Client: The target is an N-acetyltransferase domain-containing protein. Where does the minibinder sit on it?

Consultant: Along a strand near the target's N-terminus and against neighbouring helices. All structures and binding effects here are computed, not measured.

Client: The target sequence is: MNRALPVVRLRVPTDEDAVAWHRIFDDPDVMEFHGGASAELSVYEELTARQRRHDAERGFCLWTMADDRGRVIGFTGAQPWPHEWGPSGEIEIGWRLGREFWGKGYATAAAQMTLERLRAAGVKSVVAMVRPGNERSISVTKRLGMELRETYPHPRFDEEALCFGLHL

The starting binder is: NSGRRVVKLSELREALREILEENAEDAEPDDEVFAGFEANNGDLVATALPATSAEEQYEDIERIVRRNGTPETEIIVYYRPARPRR

Predicted starting complex, target first:
């Protein structure tokens, strides 16, 4: 009857979060659309450090998602598109959740809060880059009101990466 | 956007009621209400709950804001349809 209110917290990732991300994403189902193999801890150490720099420089980053008890769920947020291929100069939004947190509305709620933060920071438009077949992420883009804008040849896979856009 | 409000804690209950009333004719079972704010420590806090229970759970939203913010904390609230509307 009186269920606890589901709450997500987004916070700037710490060094300790790199360990949590490494553990949570050590799952082939989670990594299916992110290279397929588990990444080394050092990849997450570099990634979280980069996000702290993005926060310092821009006021947003890929944030650690946590529940109301502080349990790490995954990450969501925004960053400048980091590659020379694709939507150069754009701000991308993205998310990656541990498998046990799928299908509970966490990704959509966190992404909606990301968009609110980006509006406050003066960002005028965003993209989400999604691989074909990633239906869970495509569903999130649709719930956010994003539309497929264009596609780009993927440098590593024989496919076209889907570029969804949203004007803020 | 669609009925988006930015309110203080003292205004939250009325804002929720108004948003629910504005959407009552088109309400679907899976529709939700989003509430989000920046906590005092800089964390972003958000919740999405069934529109059908949002008024009943108002006090829980208030409690979360009191624990993490102040009476001046700006709370973003809006109605989120489960399906796109035309």
């Amino acid at each position: 009857m009186n269920r606890a209110l589901p709450v997500v917290r987004l916070r700037v990732p710490t060094d300790e979060d790199a360990v949590a991300w490494h553990r949570i994403f050590d799952d082939p189902d989670v990594m299916e659309f992110h290279g397929g193999a588990s990444a080394e801890l050092s990849v997450y150490e570099e990634l979280t450090a980069r996000q702290r720099r993005h926060d310092a420089e821009r006021g947003f980053c890929l944030w650690t998602m946590a529940d109301d008890r502080g349990r790490v769920i995954g990450f969501t947020g925004a960053q400048p598109w980091p590659h020379e291929w694709g939507p150069s100069g754009e701000i991308e939004i993205g998310w990656r959740l541990g498998r046990e947190f799928w299908g509970k509305g966490y990704a959509t709620a966190a992404a909606q809060m990301t968009l609110e933060r980006l509006r406050a920071a003066g960002v005028k438009s965003v993209v989400a880059m999604v691989r074909p077949g990633n239906e869970r992420s495509i569903s999130v883009t649709k719930r956010l009101g994003m539309e497929l804008r264009e596609t780009y040849p993927h440098p590593r896979f024989d496919e076209e990466a889907l570029c969804f856009g949203l004007h803020l | 956007n669609s009925g988006r409000r930015v309110v203080k804690l003292s205004e939250l209950r009325e804002a929720l009621r108004e948003i629910l009333e504005e959407n009552a004719e088109d309400a679907e079972p899976d529709d939700e209400v989003f509430a989000g704010f920046e906590a005092n420590n800089g964390d972003l806090v958000a919740t999405a709950l069934p529109a059908t229970s949002a008024e009943e759970q108002y006090e829980d939203i208030e409690r979360i804001v009191r624990r993490n913010g102040t009476p001046e904390t700006e709370i973003i609230v809006y109605y989120r349809p489960a399906r796109p509307r035309r």

I begin with R4W and A46W. Binder R4, on strand 1, forms a salt bridge with target E116 near R119; A46, on strand 3, pairs backbones with target V8 and touches M113. Do these substitutions reduce affinity?

Consultant: Yes, predicted affinity falls sharply, so the start remains the running best. No reliable pose emerges to explain why. The lost charge or the added bulk could be responsible.

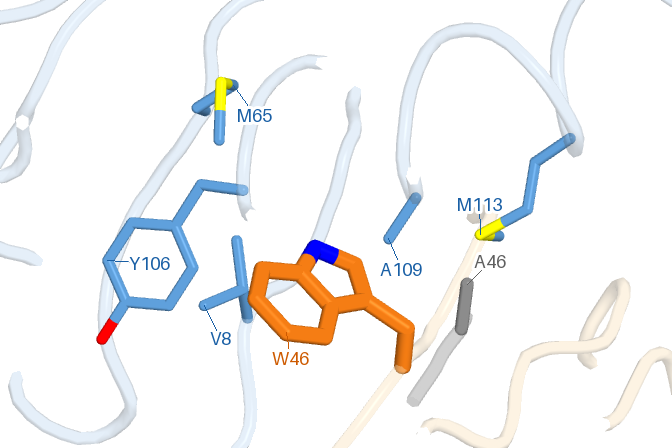
A46W near target V8, M65, Y106, A109 and M113, with the old side chain gray, the new orange and target residues blue. The close-ups each come from a single predicted structure, whose polar contacts are dashed; the text follows the consensus of the predictions, so the two can differ.

Client: Binder G36, on strand 2, just grazes target M113. Can G36I be regarded as beneficial?

Consultant: No, it is predicted to be highly detrimental. Isoleucine reaches target Q112 and M113, but binder F34, L44 and T47 lose their respective contacts with target M113, W63 and V7. The branched side chain probably wedges the surfaces apart.

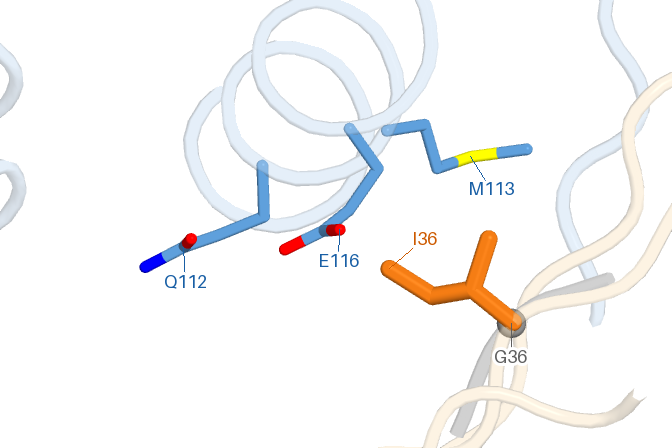
G36I beside target Q112, M113 and E116.

Client: Binder A48, on strand 3, brushes target P6 and A109. Is binding lost with A48L?

Consultant: No, predicted binding is gained, and this mutant becomes the running best. Leucine rests against target T108 and A109, apparently filling space that alanine leaves empty. Binder Y78 also gains a hydrogen bond to target Q112, although binder I64 leaves target L5.

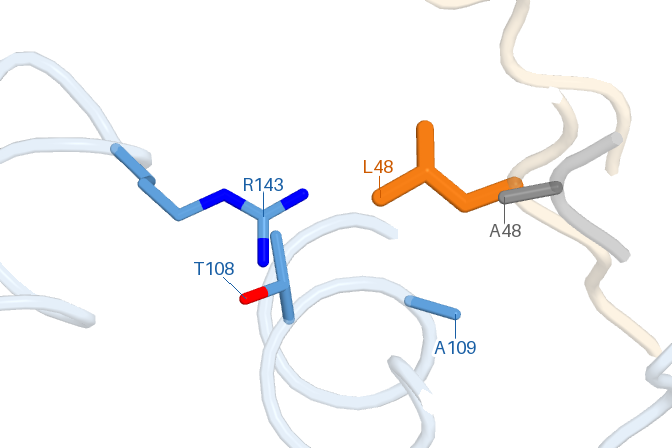
A48L with target T108, A109 and R143.

Client: Binder L44, on strand 3, pairs backbones with target L10 and nestles among L10, W63, M113 and R117. Binder Q57, on helix 2, skims target L5. Do L44E and Q57L tighten or loosen the modelled complex?

Consultant: They loosen it greatly. E44 keeps the backbone bond and forms a salt bridge with target R117, but stops packing against L10 and W63; L57 has no lasting contact. An ion pair probably cannot repay putting charge in a largely hydrophobic patch, though neither substitution is isolated.

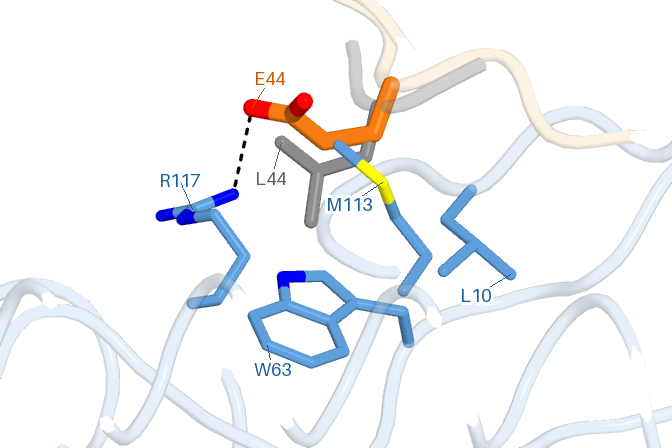
L44E among target L10, W63, M113 and R117.

Client: Binder E56, on helix 2, has no stable target contact, while Y78, on strand 4, touches and hydrogen-bonds to target Q112. Do E56T and Y78K reduce affinity?

Consultant: Yes, the predicted drop is large, and the binder's placement becomes uncertain. Lysine may be a poor replacement for the ring against Q112, but a contribution from E56T cannot be excluded.

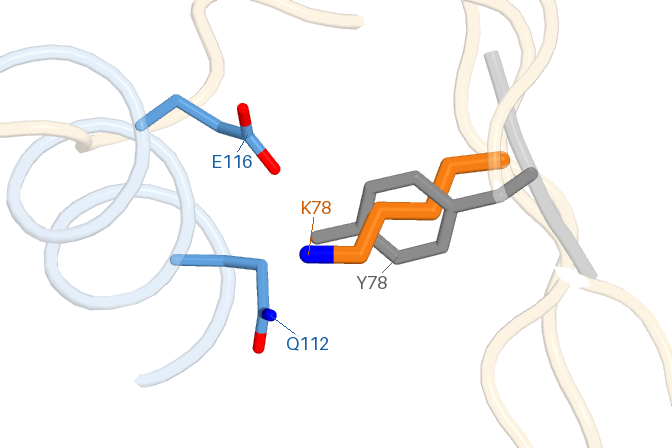
Y78K laid onto the earlier design's pose, near target Q112 and E116.

Client: Binder R4 pairs with target E116 near R119. Binder R80, on strand 4, touches target Q112 and bonds to the backbone of R143, close to its positive charge. Are R4H and R80L beneficial together?

Consultant: Yes, the pair is predicted to help, and both enter the running best. H4 hydrogen-bonds to E116, and L80 lies against Q112 and R143. Binder L48 adds target G105 and binder P81 bonds to R143, while contacts from binder T47 to target P6 and binder L49 to target L5 lapse. Less repulsion near the target's arginines may contribute.

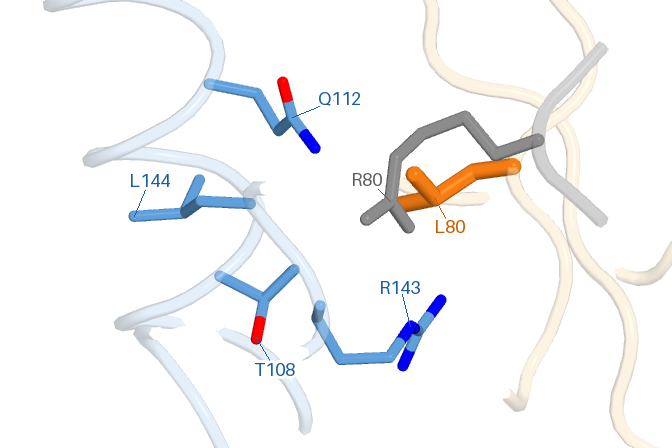
R80L beside target T108, Q112, R143 and L144.

Client: Binder N68, on helix 2, hydrogen-bonds to target R9. Binder Y78 bonds to target Q112 and touches both it and E116. Is binding lost with N68Y and Y78L?

Consultant: No, computed binding improves, making this the running best. Y68 leans on R9 and bonds to the backbone of target D68, as binder R67 now does too. L78 keeps the Q112 packing without the hydrogen bond. Binder T47 regains its bond to target P6, and binder L80 trades Q112 packing for a backbone bond to target R143. Broader contact from helix 2 could explain the gain, but either substitution may contribute.

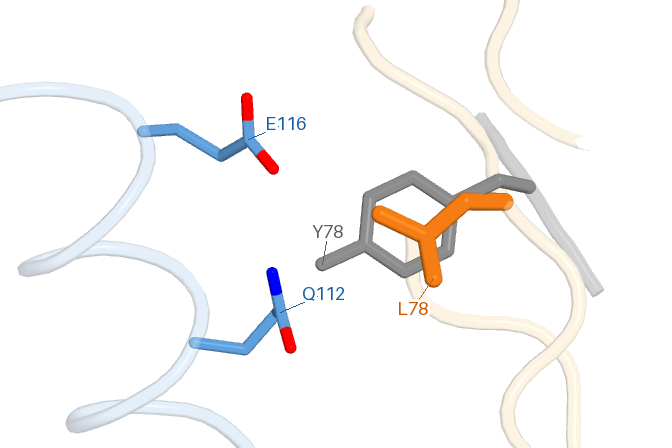
Y78L next to target Q112 and E116.

Client: Binder A46 pairs with target V8 and touches A109 and M113; binder I76, on strand 4, rests on target E116. Do A46W and I76Y tighten or loosen the modelled complex?

Consultant: They loosen it. Y76 still meets E116, and W46 adds packing with target V8, L10, Y106 and A110. Yet, despite other gains, binder F34, T47 and L48 lose target Q112, V7 and T108 respectively. The large ring may make room for itself at its neighbours' expense.

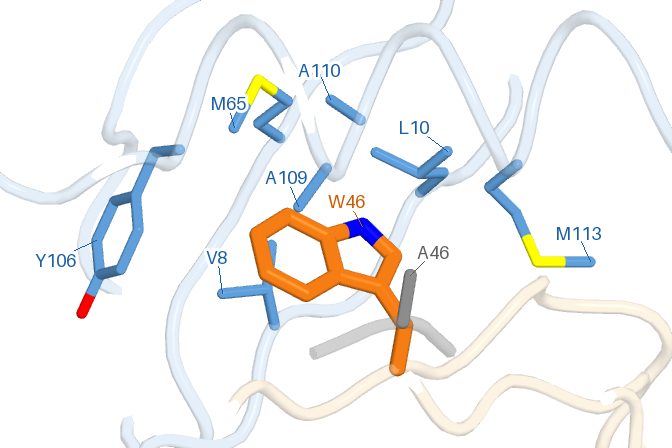
A46W amid target V8, L10, Y106, A109, A110 and M113.

Client: Binder T47, on strand 3, bonds to the backbone of target P6 and touches V7. Does T47V reduce affinity?

Consultant: No, predicted affinity stays about the same, and the running best keeps threonine. The similarly shaped valine retains V7 without the hydrogen bond, suggesting that the hydroxyl adds little.

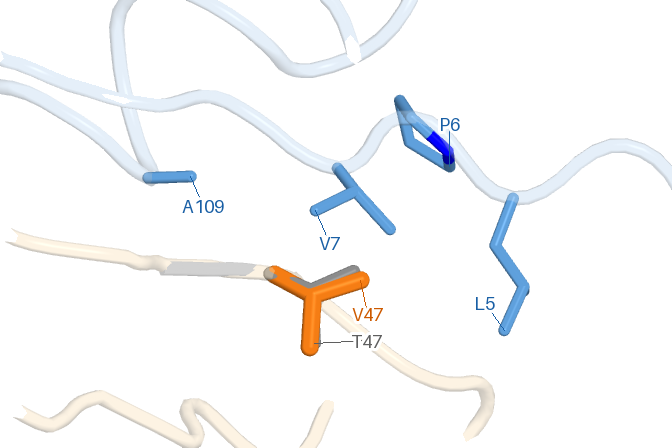
T47V with target L5, P6, V7 and A109.

Client: Binder Y68 lies on target R9 and bonds to the backbone of target D68. Can Y68F be regarded as beneficial?

Consultant: No, it is inconsequential in the prediction, so tyrosine stays. Phenylalanine touches both target residues, binder R67 gains a salt bridge with target D68, and binder T47 loses its bond to target P6. This hydroxyl also seems dispensable.

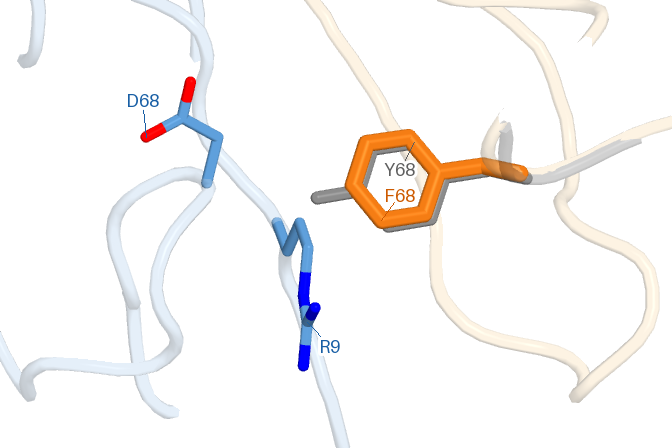
Binder Y68F against target R9 and D68.

Client: Binder H4 hydrogen-bonds to target E116, and binder E32, on strand 2, forms a salt bridge with target R143. Is binding lost with H4R and E32Y?

Consultant: No, predicted binding is roughly preserved, and the running best stands. R4 restores the E116 salt bridge, again near the like charge of target R119. Y32 rests on R143, which gains a backbone bond from binder D30 but loses binder L80 and P81. These exchanges may simply cancel.

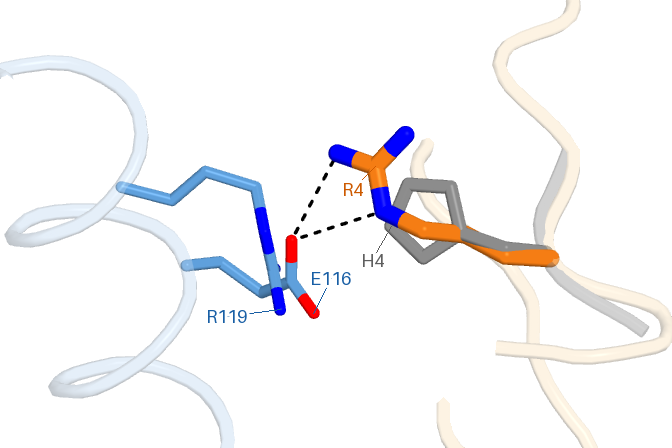
H4R near target E116 and R119.

Client: With binder H4 bonded to target E116, and binder L80 touching and backbone-bonded to target R143, do H4N and L80D tighten or loosen the modelled complex?

Consultant: They loosen it severely, leaving no trustworthy pose to interpret. Asparagine might fall short of E116, and aspartate lacks leucine's nonpolar surface, but both ideas are conjecture.

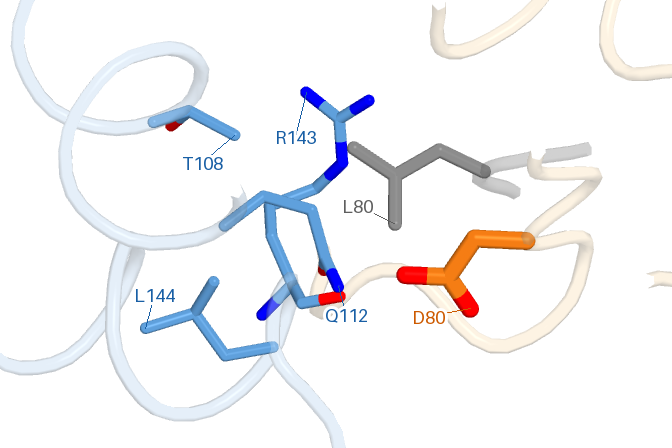
L80D laid onto the earlier design's pose, near target T108, Q112, R143 and L144.

Client: Binder F34, on strand 2, covers target Q112 and M113, while binder R63, on helix 2, grazes target L5. Do F34Y and R63H reduce affinity?

Consultant: Yes, predicted affinity drops. Y34 keeps both contacts and adds target A109; H63 makes no persistent contact. That does not clearly explain the decline, though burying a hydroxyl could be costly.

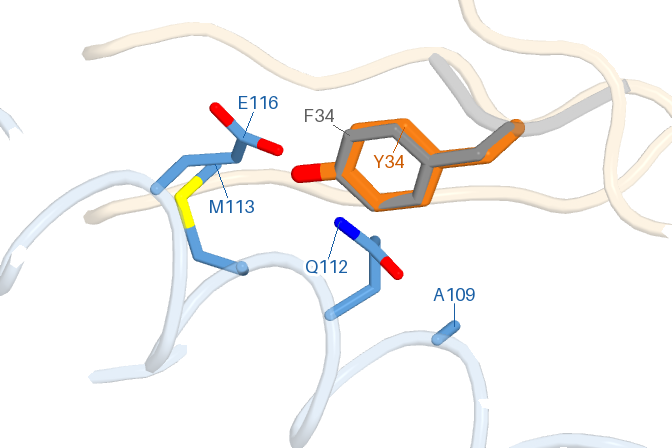
F34Y beside target A109, Q112, M113 and E116.

Client: Binder T47 engages target P6 and V7, and binder L80 engages target R143. Are T47Y and L80W beneficial?

Consultant: No, they are predicted to be very detrimental. Y47 keeps only V7, while W80 spreads over target Q112, R143 and L144 without the backbone bond. Binder L48 loses target G105 and T108, and binder P84 loses target K142. One or both rings probably disturb the surrounding fit.

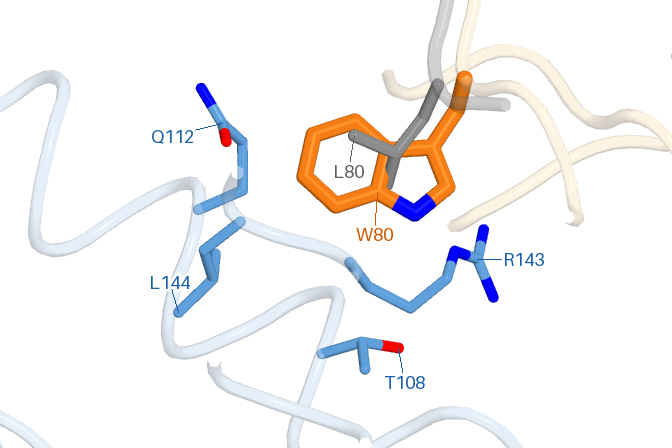
L80W with target T108, Q112, R143 and L144.

Client: Binder L48 sits against target G105, T108 and A109. Is binding lost with L48F?

Consultant: Yes, predicted binding declines. Phenylalanine retains only A109, although binder L49 regains target L5. Since leucine also outperforms alanine, this spot seems to suit a medium, branched side chain better than a small one or a flat ring.

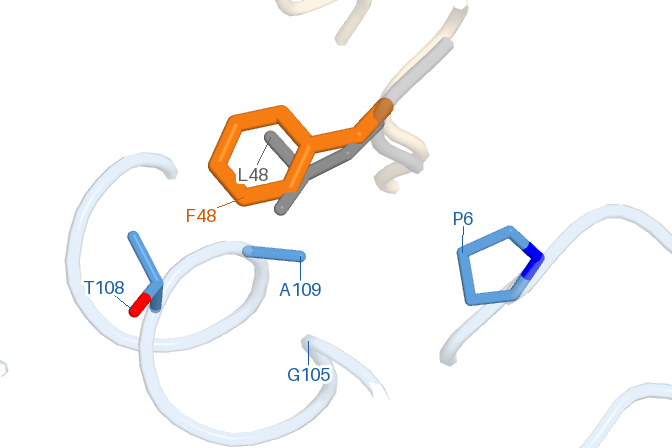
L48F near target P6, G105, T108 and A109.

Client: Binder V45, on strand 3, lightly contacts target V7, V8, R9 and M113, and binder L80 rests on target R143. Do V45Y and L80D tighten or loosen the modelled complex?

Consultant: They loosen it greatly. Y45 meets V7 and D80 forms a salt bridge with R143, but the binder shifts. Its A46, L48 and R67 lose their respective contacts with target M113, T108 and D68. Both mutants carrying L80D fare badly, which casts suspicion on aspartate without isolating it.

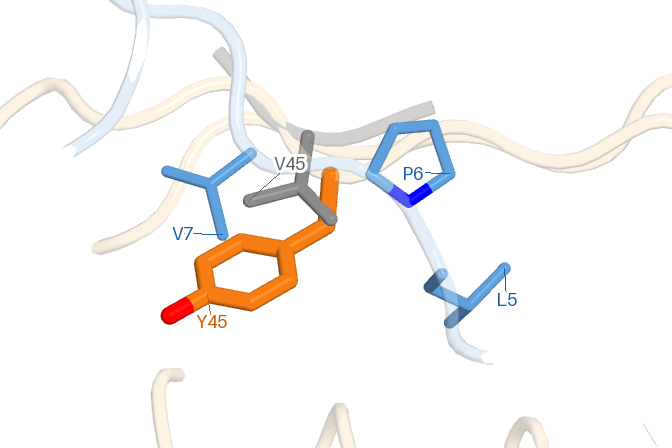
V45Y beside target L5, P6 and V7, with the old binder laid onto the new pose.

Client: Binder A46 pairs with target V8 and touches A109 and M113; binder R67, on helix 2, bonds to the backbone of target D68. Do A46Y and R67H reduce affinity?

Consultant: Yes, predicted affinity falls steeply. Y46 keeps the strand pairing, contacts target V8, L10, A109 and A110, and bonds to the backbone of Y106, while H67 disengages. Binder E32, F34 and L48 lose target R143, Q112 and T108 respectively. The resemblance to A46W suggests crowding, though losing R67 may matter too.

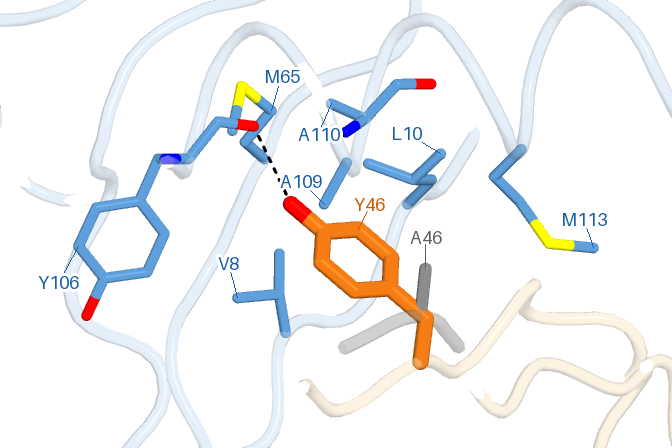
A46Y amid target V8, L10, Y106, A109, A110 and M113.

Client: Which design is best overall?

Consultant: The one carrying R4H, A48L, N68Y, Y78L and R80L. It is predicted to bind far better than the start, with a confidently modelled interface.

Its sequence is: NSGHRVVKLSELREALREILEENAEDAEPDDEVFAGFEANNGDLVATLLPATSAEEQYEDIERIVRRYGTPETEIIVLYLPARPRR

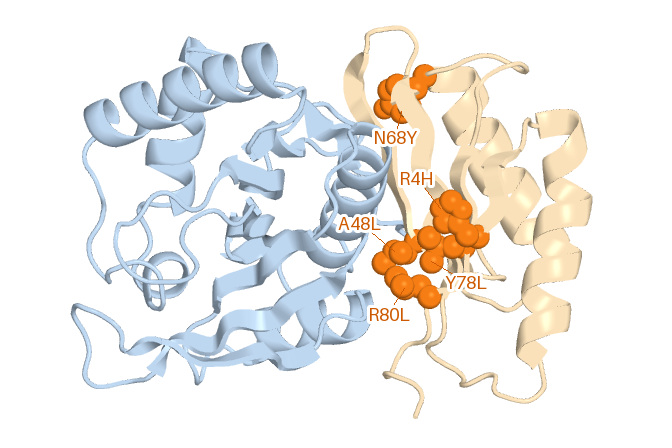
The whole final complex, with the target pale blue, the binder pale orange and side chains that differ from the start as orange spheres.

Client: What does this target want from a binder?

Consultant: The predictions favor a strand that pairs with target V8 and L10 and carries closely fitted nonpolar side chains: leucine at 44 against target W63 and M113, alanine at 46, and leucine at 48 against target T108 and A109. Threonine or valine serves at 47.

Around that strand, they favor binder F34 over target Q112 and M113, glycine at 36, and an aromatic ring at 68 against target R9. Leucines at 78 and 80 and histidine at 4 belong to improved mutants, though none is isolated. Binder E32 and D43 complement target R143 and R9.

They disfavor isoleucine at 36 and phenylalanine at 48. Less certainly, since these come in pairs, they disfavor large rings at 46, acidic residues at 44 or 80, lysine at 78 and tryptophan at 80. Here, a new contact or salt bridge seldom improves predicted binding when the central packing gives way.